Scientist: The target is a WhiB family transcriptional regulator from Candidatus Saccharibacteria.

Target sequence: MGLFRGAAIHEINLQNSARATANPSLGGGWQGKAACGSGDIELFLPPESGKIRKERAERAKKICRKCPVLRECLEDALEKGLNNESDGVLGGMTPRERREFIKSNGKNLD

Starting minibinder: SDLEKLIKKLDKELGGSFLSRLVKNLANGHSFAAIRSAIHQIVRRFAKKNGIKDPSIRRELRKYLIRRLRKELRKHRRRRRKSQ

All structures and effects on binding here are computed estimates, untested by experiment.

In the first trial, F32L and R36K replace the binder's phenylalanine against target C36, I41, F44 and L45, and its arginine against target L90. The variant and the starting design bind about equally: true or false?

Colleague: False; predicted binding is far worse, with no reliable placement of the binder. Leucine may underfill that hydrophobic patch, but either substitution could be responsible. The starting design remains the current lead.

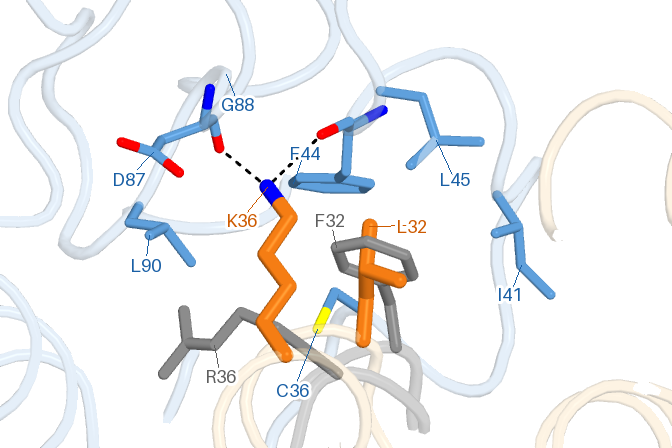
Binder F32L and R36K, old side chains gray and new ones orange, with target residues including F44, L45 and L90 in blue. Here and below, any dashes link polar atoms that lie close in one sampled model; the text follows the consensus of the predictions, so the two can differ.

Scientist: Suppose I introduce E13I, L14K and I66V. The old residues touch target T21, A22 and P46. What happens to binding?

Colleague: It is predicted to stay put, so none is kept. The binder shifts, its positions 13 and 14 lose steady contact, and valine grazes target L45. The original contacts seem dispensable.

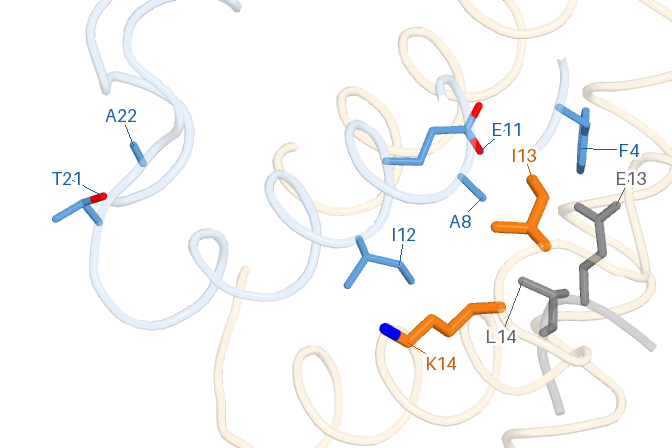
Binder E13I and L14K with target I12, T21 and A22.

Scientist: Binder A33 rests against target W30 and Q31. Would ordering A33G give me a better binder?

Colleague: No, a far worse one is predicted. Glycine only brushes target C36. Removing the methyl group probably costs packing and may loosen the binder's third helix.

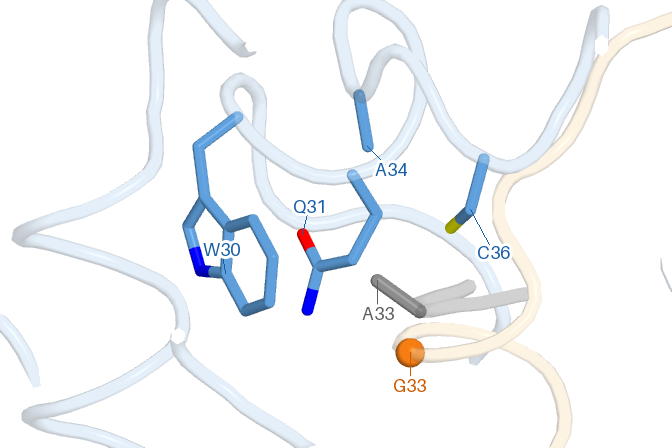
Binder A33G with target W30, Q31 and C36.

Scientist: I42N and F46N replace side chains that together cover target T21 and P24. Binding stays about equal: true or false?

Colleague: True, as modeled, and the current lead stands. Neither asparagine holds a contact, suggesting that this hydrophobic packing contributes little.

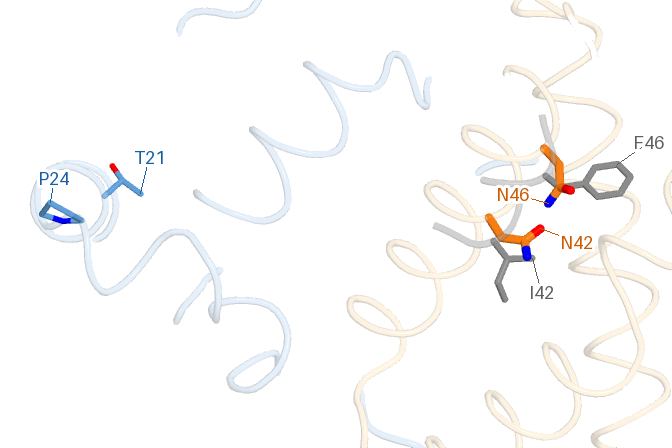
Binder I42N and F46N with target T21 and P24.

Scientist: What happens with E13D, K48R and K63R? Binder E13 hydrogen-bonds to target T21, binder K48 has no steady partner, and binder K63 touches target S86.

Colleague: Predicted binding stays put, so these are dropped. Aspartate loses the hydrogen bond, and binder R63 skims target E48 and S86. These positions look tolerant.

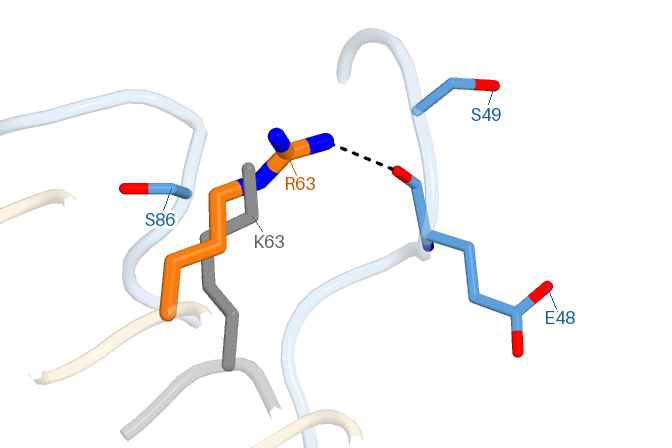
Binder K63R with target E48, S49 and S86.

Scientist: Would S31M, I35V and L73F give a better binder? The serine hydrogen-bonds to target Q31's backbone, the isoleucine grazes target L26, and the leucine meets target I41.

Colleague: No, a worse one is expected. The binder shifts, with methionine against target G32 and A34, valine out of contact, and phenylalanine still on target I41. Losing serine's hydrogen bond may matter, though it isn't isolated.

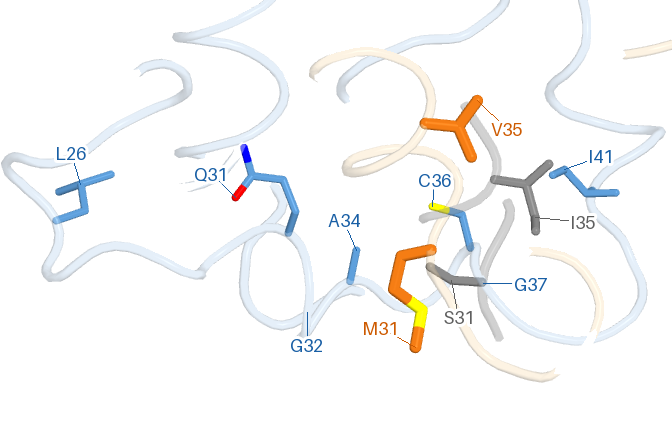
Binder S31M and I35V with target L26, Q31, G32 and A34.

Scientist: Binder R62 just reaches target L82 and D87. R62K binds about as well as the current lead: true or false?

Colleague: True, by prediction, so it isn't adopted. Lysine forms a salt bridge with target D87, perhaps offset by the cost of shedding water.

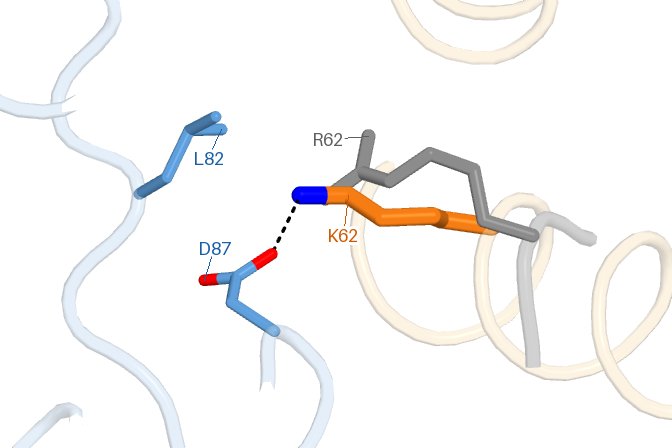
Binder R62K with target L82 and D87.

Scientist: What if I introduce N25L and L73M, where the binder touches target L26 and I41, respectively?

Colleague: Computed binding holds steady, and neither is kept. Both retain their partners, which plausibly accept various nonpolar neighbors.

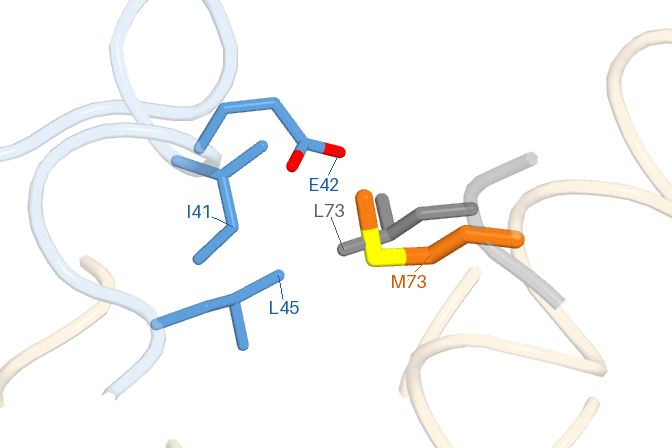
Binder L73M with target I41, E42 and L45.

Scientist: Binder R59 lies against target N84. Would ordering R59V improve on the current lead?

Colleague: Yes, it is predicted to bind better and becomes the current lead. Valine keeps that contact, and binder R62 settles against target L82. A compact, uncharged side chain may fit here more easily.

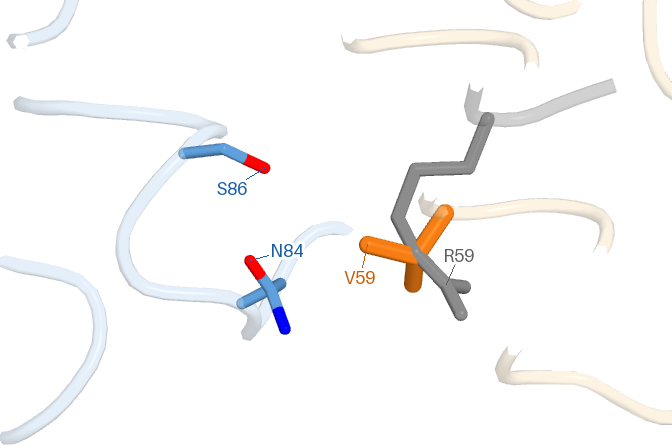
Binder R59V with target N84 and S86.

Scientist: Binder A33 now touches target W30, while binder R36 meets target L90 and salt-bridges target D87. A33P with R36M leaves binding about equal: true or false?

Colleague: False; predicted binding improves, and both carry forward. The binder shifts, proline nestles among target W30, C36, C73 and L90, and methionine lies along target D87 and L90. Fuller nonpolar packing may outweigh the lost salt bridge, though neither substitution earns the credit alone.

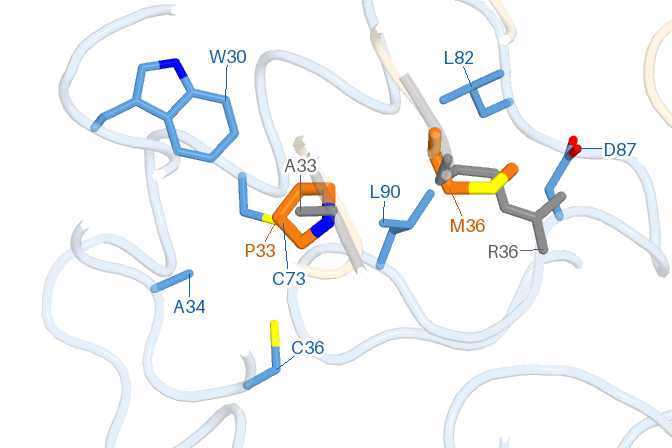
Binder A33P and R36M with target W30, C36, C73, D87 and L90.

Scientist: Binder R21 sits near the similarly charged target R19. What happens with R21H?

Colleague: Modeled binding stays put, so arginine remains. Histidine has no lasting contact, suggesting that any repulsion it relieves is minor.

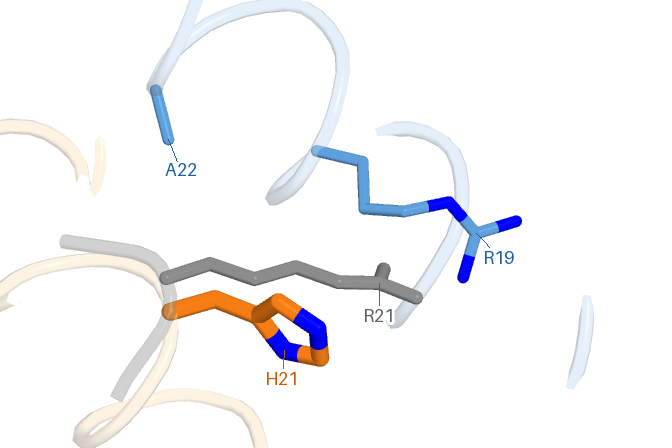
Binder R21H with target R19 and A22.

Scientist: Would A34S, H40Y and V59A give a better binder? The old residues touch target Q31, K80 and N84, respectively.

Colleague: Yes, a better one is predicted, and all three join the current lead. Those contacts persist, tyrosine also reaches target L82, and binder R45 rearranges its hydrogen bonds to target S17's backbone and target T21. The larger ring may help, but its share is uncertain.

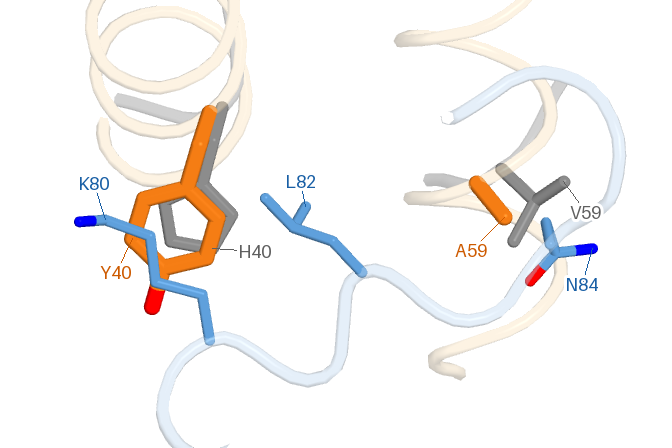
Binder H40Y and V59A with target K80, L82 and N84.

Scientist: Binder I42 now sits against target L14, S17 and A18. I42M binds about equally: true or false?

Colleague: True, as computed, and isoleucine stays. Methionine has no steady partner, again suggesting that this position contributes little.

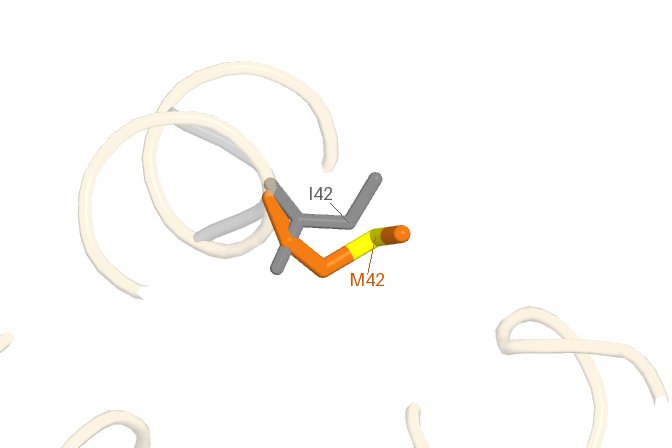
Binder I42M, with the old binder laid onto the new pose and no target residue close enough to draw.

Scientist: Binder S17 grazes target R19. What does S17W do?

Colleague: Predicted binding is about the same, so it is set aside. Tryptophan leans on target R19 and A22; the contacts don't explain why that brings no gain.

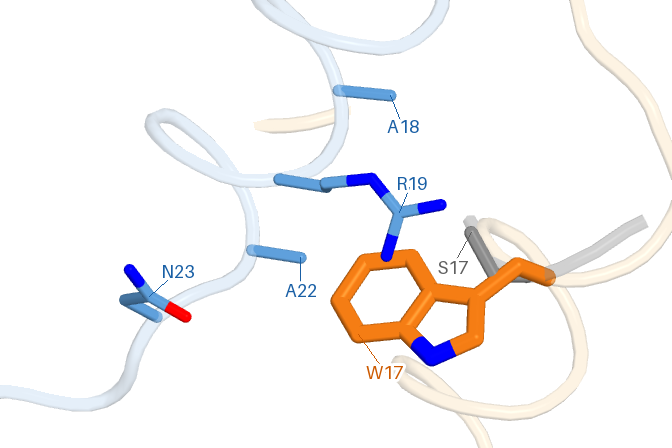
Binder S17W with target R19 and A22.

Scientist: Would ordering N25L, P33A and A59R improve binding? The asparagine hydrogen-bonds to target A22's backbone, the proline fills the pocket by target W30, and the alanine touches target N84.

Colleague: No, predicted binding is far worse. The binder shifts, leucine meets target I12, and arginine still touches target N84. Binder A33 keeps only target W30. Undoing both the pocket packing and the compact residue at 59 may explain the loss.

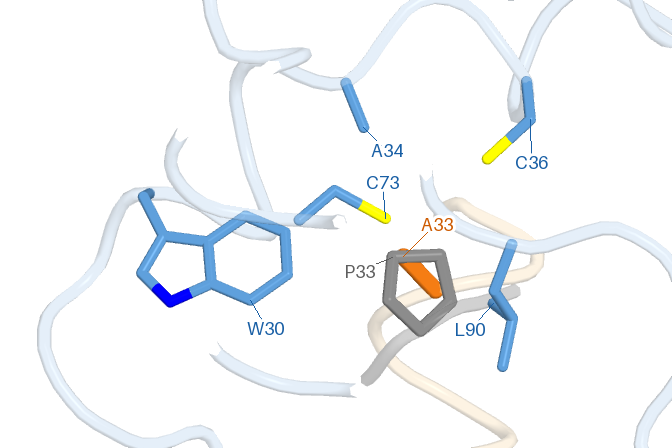
Binder P33A with target W30, C36, C73 and L90.

Scientist: L26E, K63G and R77K change residues contacting target I41, S86 and D40, respectively. Binding stays about equal: true or false?

Colleague: True, in the prediction, so the current lead holds. Glutamate hydrogen-bonds to target I41's backbone but approaches the negative target D40. Glycine hardly reaches target S86, and lysine pairs with target D40 and E42. Gains and losses may cancel.

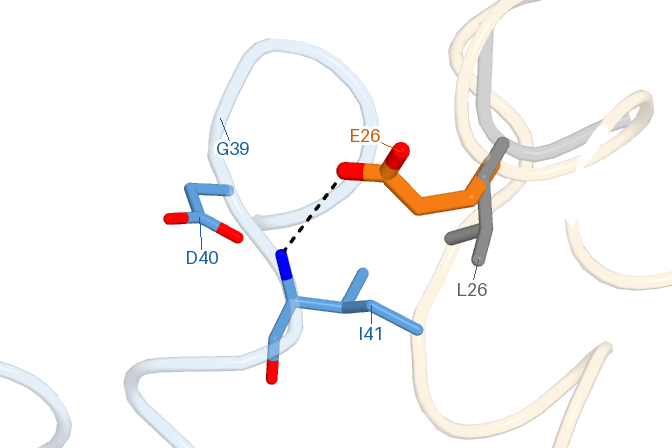
Binder L26E with target G39, D40 and I41.

Scientist: What happens with P33A, S34A and Y40H? The proline occupies the target's W30 pocket, the serine touches target Q31, and the tyrosine spans target K80 and L82.

Colleague: Binding is predicted to decrease. The binder shifts and still touches target Q31, but its position 33 keeps only target W30, and histidine misses target L82. Thinner packing at either site could be responsible.

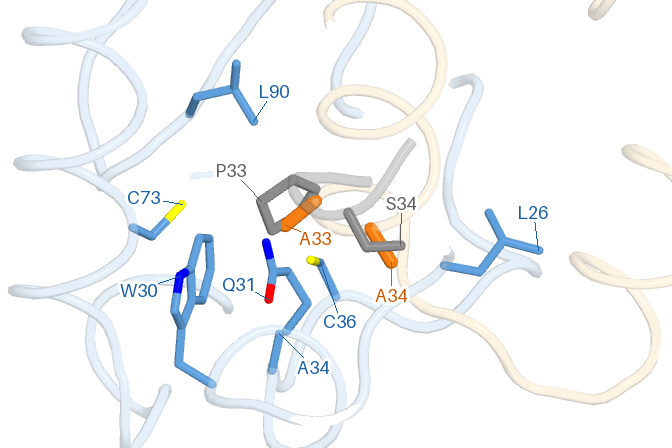
Binder P33A and S34A with target W30, Q31, C73 and L90.

Scientist: Binder L14 touches the target's own L14. Would L14M give a better binder?

Colleague: No, an equivalent one is expected, so leucine stays. Methionine loses steady contact, and binder F18 leaves target A18 and A22, suggesting that this edge is forgiving.

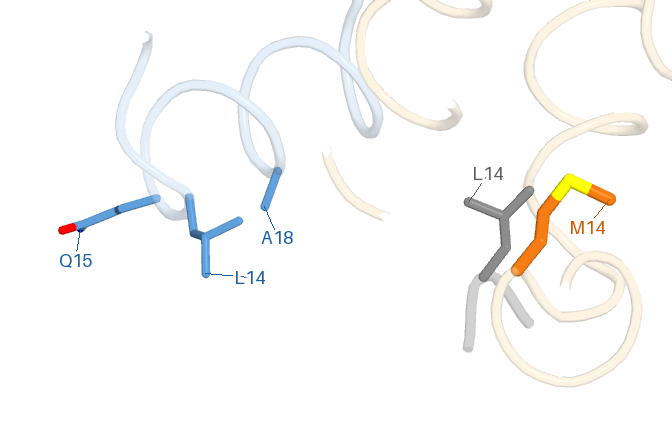
Binder L14M with target L14, Q15 and A18.

Scientist: P33A and Y40F replace the proline in the target's W30 pocket and the tyrosine on target K80 and L82. Binding stays about equal: true or false?

Colleague: False; modeled binding is worse. The binder shifts, alanine retains only target W30, and phenylalanine only target K80. Every variant that removes the proline fares worse, which implicates it, although it never changes alone.

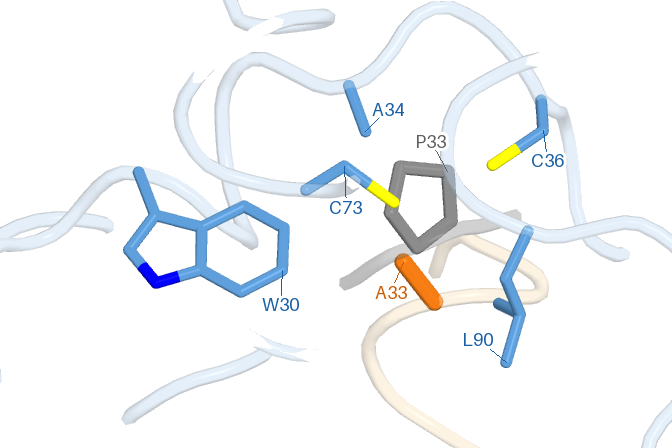
Binder P33A with target W30, C36, C73 and L90.

Scientist: Which design is best overall?

Colleague: The one carrying A33P, A34S, R36M, H40Y and R59A. It has a confidently modeled interface and is predicted to bind far better than the start.

Final sequence: SDLEKLIKKLDKELGGSFLSRLVKNLANGHSFPSIMSAIYQIVRRFAKKNGIKDPSIRAELRKYLIRRLRKELRKHRRRRRKSQ

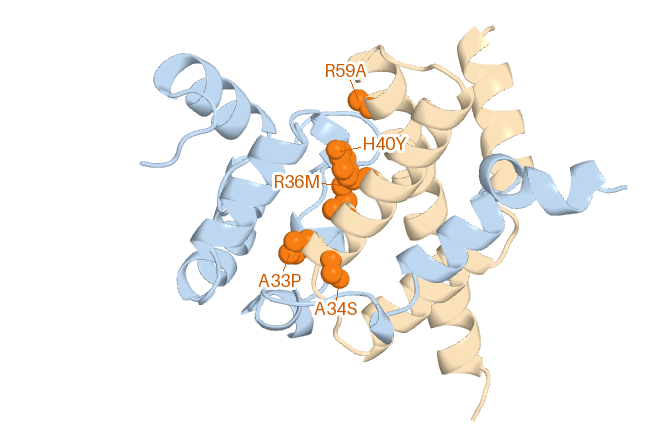
The final complex, target pale blue and binder pale orange, with side chains that differ from the start as orange spheres.

Scientist: What does this target want from a binder?

Colleague: The predictions favor close nonpolar packing at the start of the binder's third helix: phenylalanine at 32 against target I41, F44, L45 and L90, and proline at 33 among target W30, C36, C73 and L90. They also favor methionine at 36 by target L90, tyrosine at 40 across target K80 and L82, and serine at 31 bonded to target Q31's backbone, although all these preferences come from combined substitutions.

Single substitutions argue for avoiding glycine at binder position 33, and for a compact, uncharged residue over arginine at 59, beside target N84. Extra salt bridges and altered contacts along target L14 to A22 generally bring little predicted benefit.